# A minibinder against an Aspergillus C-type lectin domain

## The starting interface

The target is a C-type lectin domain-containing protein from Aspergillus, and the binder is an 81-residue helical miniprotein. Every structure and outcome here is computed, and none rests on a binding measurement.

Target sequence: MLFAIASLLTTALAAQGALAASTTSTLGTQHCHSADQYGKYKDVKARVQQFGASMACYKKGGIISSGDSPISWYVTGANDKPGYNYGISWIDGCEGEPQNSSTPVDGATCEDLLIGNWKNCNNNGAGGWIDAGCVRYTFYPSV

Starting design: DAIAVFIKFLKENVDDDIERKEYIYIFVNSVFDNYSKKLKNMSKKEQLKYLLEIAKSYKKDDPAVKELRDYLKKKYLESED

Modelled complex:
């Protein structure tokens, strides 16, 4: 019945003056889920990773702080294949200045970190997570 | 704007007509999955029509947008209540 167009695309972000993005964001260690954690079939195409990362990063693009709700995007699997989950969140309890979730660290974008959770883990595509300052980027397949 | 991000993805990453159709399928189903709680009282046919109306608001002569609209229109006509 009602599919509110504006609610799908919340764009009421207003930047008042200069944004105080952290210039000292530190990229954390890559964490990888157990290869067994998400069942057996985890194969995924690199372009699916690019698509899913782009949608998640757009949905939460911009400044993120401790009060913000987590963002997730789910990419639907086709025929016997799992779906895929991409998440961006403020680490609970982390004290820090607001951060730019789109450009979390020098030399890497939001998409780079989300895709890296698949690409940099040798765990049959079970994915993982990595932190940049107070922001956690996560990927995992659906069980 | 989810459709705008998707069209940009297609233009930047997908040159092949067959592959593009696969991503249109994936996109449409992903939208329904990610917003299912807002759509739970709508039939599949109603959901398709709603998304088609949104896609109609985009520039008509953009080839990627036209392909999305054609897919949605086809699925709408194929669906049953």
């Amino acid at each position: 019945m009602l599919f509110a167009i504006a609610s799908l695309l919340t764009t009421a972000l207003a930047a008042q003056g200069a944004l105080a993005a952290s210039t000292t964001s530190t990229l954390g260690t890559q964490h990888c889920h157990s290869a067994d954690q998400y069942g057996k079939y985890k194969d995924v195409k690199a372009r699916v990773q690019q698509f899913g990362a782009s949608m998640a990063c757009y949905k939460k693009g911009g400044i993120i702080s401790s009060g913000d709700s987590p963002i997730s995007w789910y990419v639907t699997g086709a025929n016997d294949k799992p779906g895929y989950n991409y998440g961006i969140s403020w680490i609970d309890g982390c004290e820090g200045e607001p951060q730019n979730s789109s450009t979390p660290v020098d030399g890497a974008t939001c998409e780079d970190l989300l895709i890296g959770n698949w690409k940099n883990c040798n765990n049959n595509g079970a994915g993982g997570w990595i932190d940049a300052g107070c922001v956690r980027y996560t990927f995992y397949p659906s069980v | 704007d989810a459709i705008a991000v998707f069209i940009k993805f297609l233009k930047e990453n997908v040159d092949d007509d067959i592959e593009r159709k696969e991503y249109i399928y994936i996109f449409v189903n992903s939208v329904f999955d990610n917003y299912s709680k807002k759509l739970k009282n709508m039939s599949k046919k109603e959901q398709l029509k709603y998304l088609l109306e949104i896609a109609k608001s985009y520039k008509k002569d953009d080839p990627a947008v036209k392909e999305l609209r054609d897919y949605l229109k086809k699925k709408y006509l194929e669906s049953e209540d």

Binder helices 1 and 2 form the interface. Their F6, F9, I26 and F27 gather around target F51, while V5 lies against target M55 and Y58. Target R47 forms a salt bridge with binder E19 and a hydrogen bond with the backbone of binder N13. Further along helix 2, S30, D33 and N34 meet target W73, Y74 and T76.

Each candidate is compared with the parent sequence, the best design up to that point. Substitutions always refer to the binder.

## Contacts along helices 1 and 2

V5→Y/N34→V/M42→L ranks worse, and its placement on the target is uncertain. Tyrosine may crowd target M55 and Y58, while valine lacks the amide with which N34 bonds to the backbone of target Y74. M42 is a loop residue with no lasting contact.

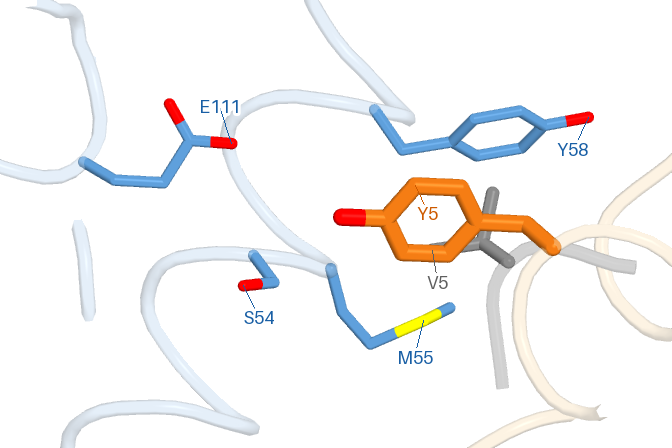
V5→Y near target S54, M55 and Y58, with the old side chain gray, the new one orange and target residues blue. In every panel, a dashed line is a polar contact in that particular model; the text counts only contacts that most of the models share.

With D1→N/A2→G/S30→V, predicted affinity falls sharply and no reliable pose emerges. In the parent, the D1 backbone bonds to target Y58, and A2 grazes the same patch. Glycine may loosen helix 1, and valine removes the S30 hydroxyl that bonds to the backbone of target T76.

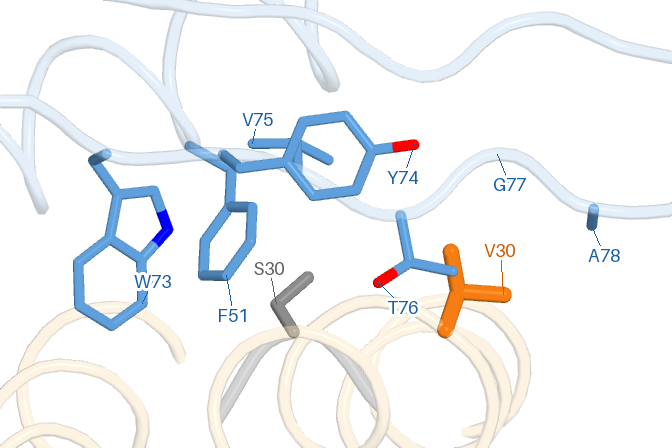
S30→V laid onto the earlier pose, near target W73, Y74, V75 and T76.

F9→L/F27→E/Y50→R ranks far worse, with no dependable binding mode. Both phenylalanines contact target F51, so losing the rings and putting a charge into that greasy cluster is a plausible cause. Binder Y50, in helix 3, has no stable target contact.

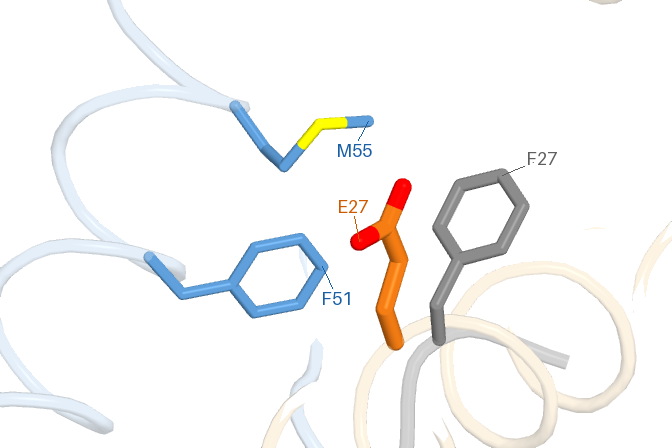
F27→E beside target F51 and M55.

F9→M/E22→L/F27→Y is also predicted to bind much more weakly, and its position is unresolved. Binder E22 only brushes target K45, so the likelier cause is again at target F51, where one ring gives way to a flexible chain and another gains a hydroxyl.

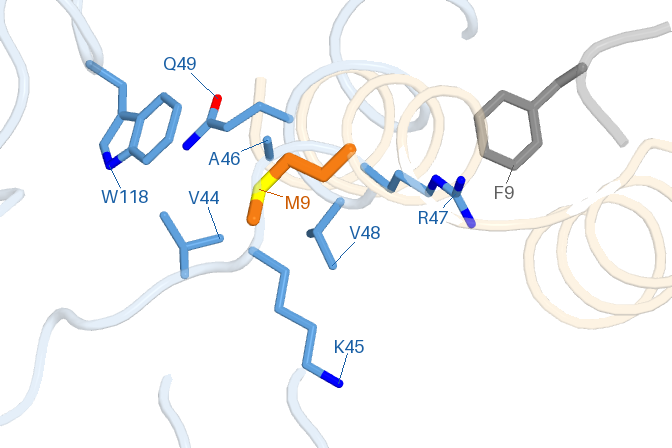
F9→M laid onto the earlier pose, with target K45, R47 and V48 among the residues drawn.

For V5→I alone, computed binding goes down and the pose becomes uncertain. One extra methylene is enough, which suggests that there is little spare room against target M55 and Y58.

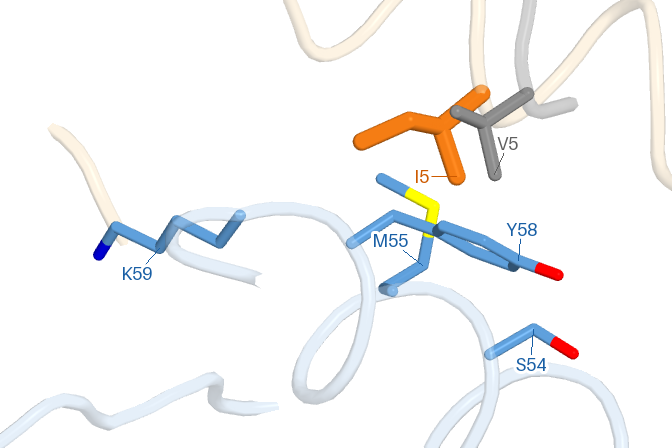
V5→I beside target S54, M55, Y58 and K59.

## Helix 3 and the preceding loop

Y50→I leaves predicted binding essentially unchanged. Neither side chain holds a contact with the target.

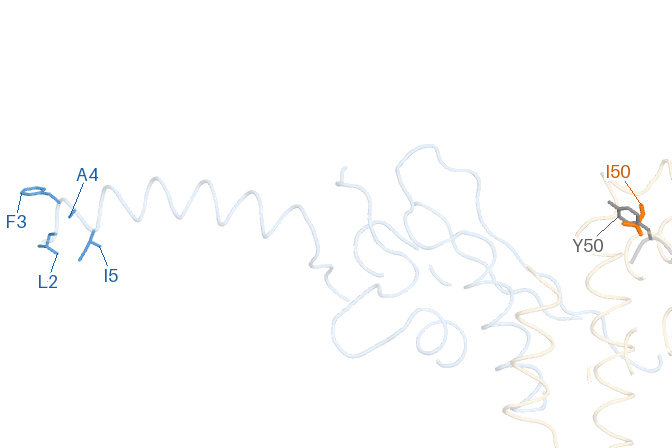
Y50→I with target L2, F3, A4 and I5.

L39→Y/Y50→F likewise ranks level with the parent. Both positions stay out of the interface, and the starting design remains the parent sequence.

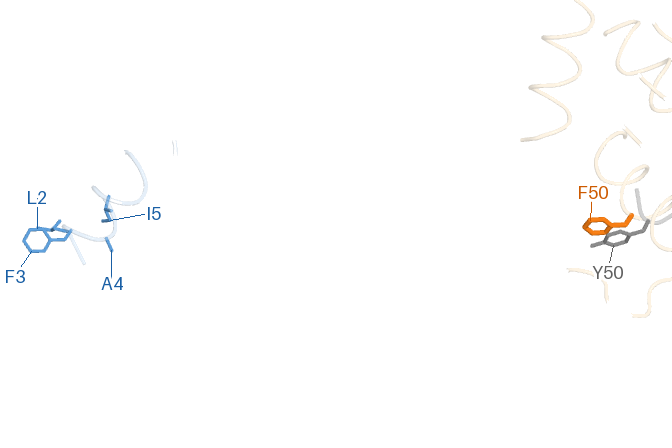
Y50→F with target L2, F3, A4 and I5.

## The patch around target F51 and Y58

A2→H raises predicted affinity. Alanine only skims target M55 and Y58, whereas histidine rests against both, reaches target W73 and hydrogen-bonds to the M55 backbone. A polar ring appears well suited to this aromatic patch with its accessible backbone. Binder Y23 and F27 also gain contacts with target F51 and M55, respectively, and this candidate becomes the parent.

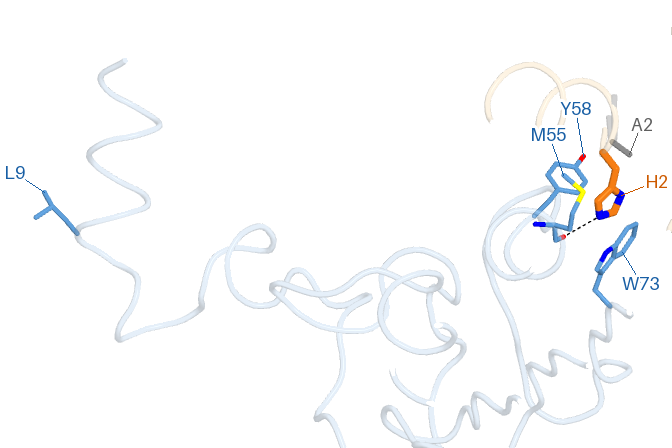
A2→H among target M55, Y58 and W73.

V5→A/I26→L ranks better and is carried forward. Valine touches target S54, M55 and Y58 in the parent, while alanine keeps only Y58. Leucine retains target F51 and trades target A78 for V75. Relief of crowding at position 5 would fit the earlier results, but the better fit could equally come from leucine.

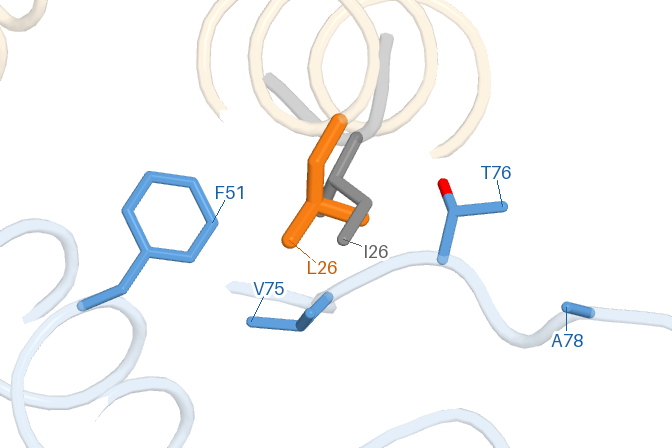
I26→L near target F51, V75, T76 and A78.

Predicted binding is reduced by D1→E/E19→M/L26→F. Position 1 leaves target Y58, methionine gives up the salt bridge to target R47, and phenylalanine contacts target V48 in place of V75. Binder H2 also loses its hold on target M55 and Y58, which new contacts along helix 1 do not seem to offset.

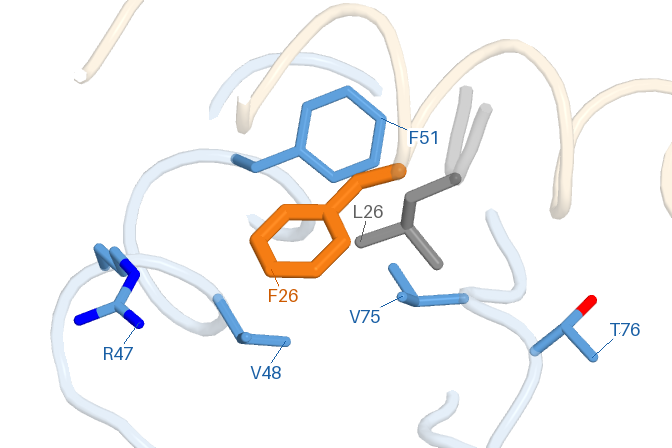
L26→F near target R47, V48, F51 and V75.

## The target R47 edge and other contacts

N13→P ranks far worse. The backbone hydrogen bond to target R47 disappears, leaving only a glancing contact, and binder S30 and D33 each lose an interaction with target T76. Proline probably distorts this end of helix 1.

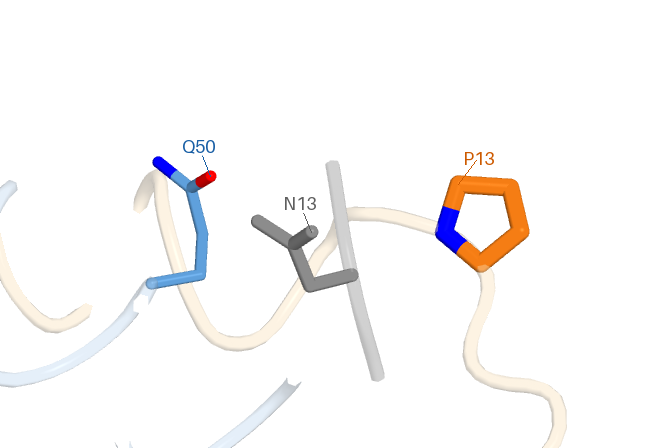
N13→P beside target Q50.

Computed binding drops steeply for A5→S/F6→N/K37→M, which has no well-defined pose. In the parent, A5 touches target Y58, F6 covers target F51 and M55, and K37 has no persistent contact. Polar side chains at positions 5 and 6 are probably a poor match for this hydrophobic surface.

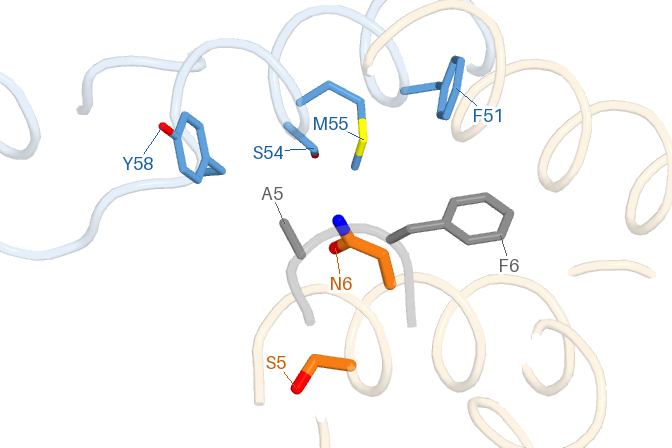
F6→N and A5→S laid onto the earlier pose, near target F51, S54, M55 and Y58.

E19→R/N34→D is predicted to bind far more weakly. Arginine puts a like charge beside target R47 where there was a salt bridge. Aspartate cannot donate the hydrogen bond that N34 makes to the backbone of target Y74, and it loses the packing against target W73 as well.

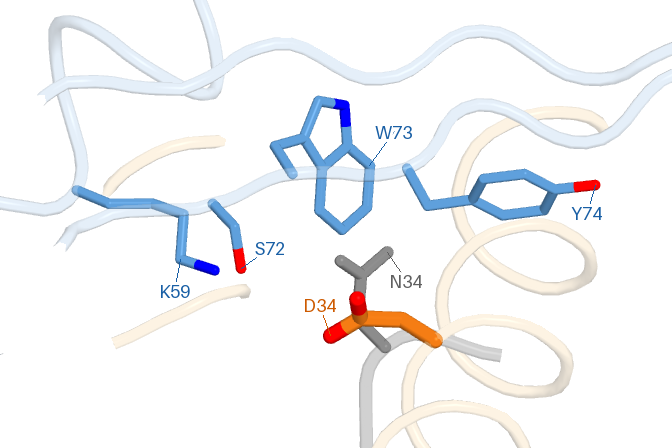
N34→D near target K59, S72, W73 and Y74.

Predicted affinity also falls a long way with E19→Y/N29→H. Histidine preserves the contacts of N29 with target T76, while tyrosine lies against target R47 without pairing with its charge. Binder E22 picks up a salt bridge to R47, but this apparently does not replace the original one.

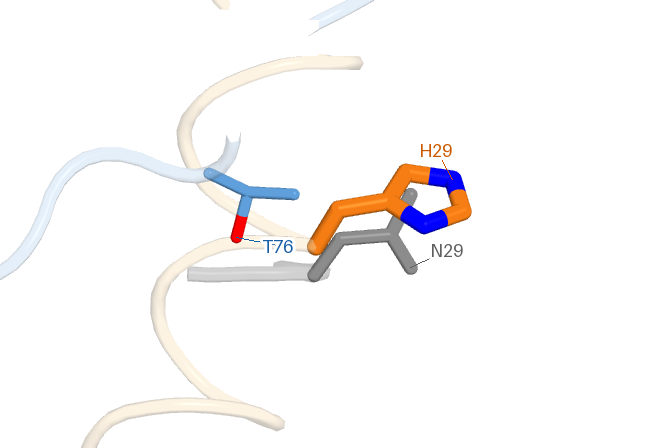
N29→H beside target T76.

## Helix 1 and the outer helices

D1→S makes no appreciable difference to predicted binding and is not kept. Packing against target Y58 is exchanged for a hydrogen bond from the binder backbone.

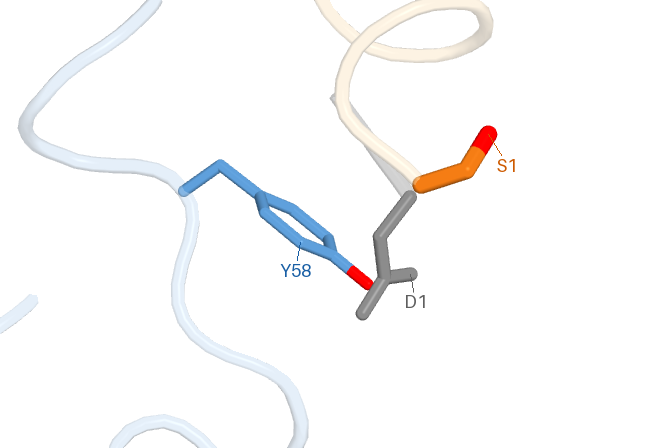
D1→S beside target Y58.

D1→S/Y50→R/R69→Y ranks better and becomes the parent. Serine now only grazes target Y58, and positions 50 and 69, in helices 3 and 4, have no stable target contact before or after. The contacts do not explain the gain. Since Y50→R is tolerated here, its earlier appearance with F9→L/F27→E points more firmly to the lost phenylalanines.

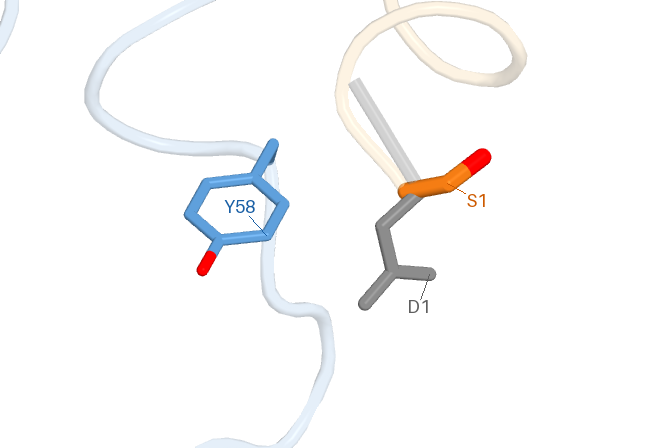
D1→S, from the triple substitution, beside target Y58.

With F9→Y/N13→S, predicted binding is greatly reduced. F9 spans target R47, Q50 and F51, whereas tyrosine keeps F51 and shifts toward target S54. Position 13 loses its bond to target R47, and binder Y23 moves its hydrogen bond from the backbone of target V48 to that of R47. Either substitution could be disturbing this edge.

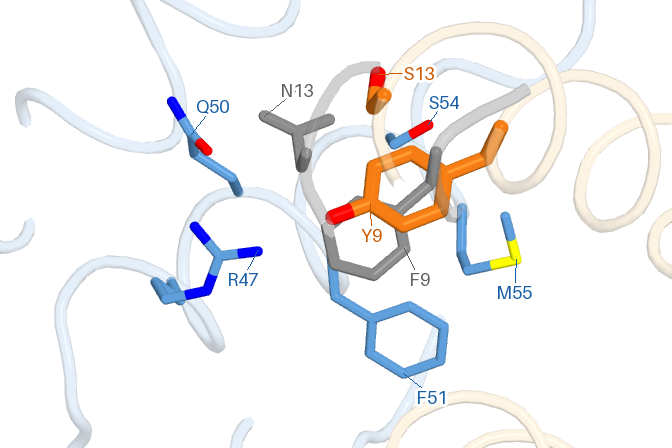
F9→Y and N13→S near target R47, Q50, F51, S54 and M55.

## The complete interface

The best design overall carries D1→S/A2→H/V5→A/I26→L/Y50→R/R69→Y. It ranks far better than the starting design, and its interface is predicted with confidence.

Final design: SHIAAFIKFLKENVDDDIERKEYIYLFVNSVFDNYSKKLKNMSKKEQLKRLLEIAKSYKKDDPAVKELYDYLKKKYLESED

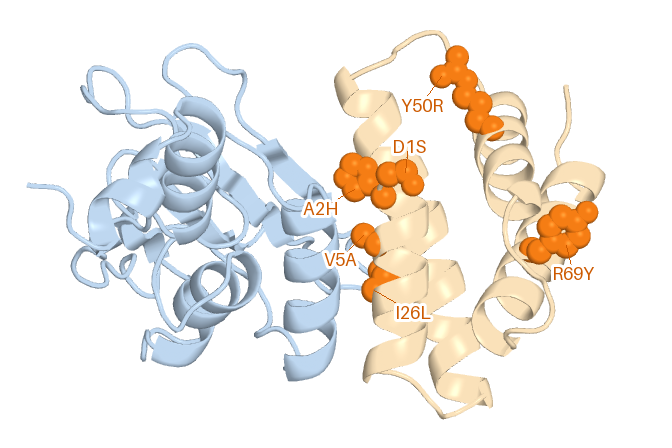
The final complex, with the target pale blue, the binder pale orange and side chains that differ from the start as orange spheres.

## What the target asks of a binder

The predictions favor a hydrophobic cluster around target F51, built from binder F6, F9, Y23, L26 and F27. Beside target M55 and Y58, they favor histidine at position 2, the only gain traced to a single substitution, and a small nonpolar residue at position 5.

Polar contacts flank this core. At target R47, the favored arrangement keeps an acid at binder position 19 and asparagine at position 13. Along target W73 to T76, it keeps the hydrogen bonds of binder N29, S30, D33 and N34. Binder positions 1, 39 and 50 appear more tolerant.

The predictions argue against enlarging position 5 and against proline at position 13. They also disfavor replacing the core phenylalanines, removing or reversing the charge at position 19, and losing the hydrogen-bond donors at positions 30 and 34, although those changes were examined only in combination with others.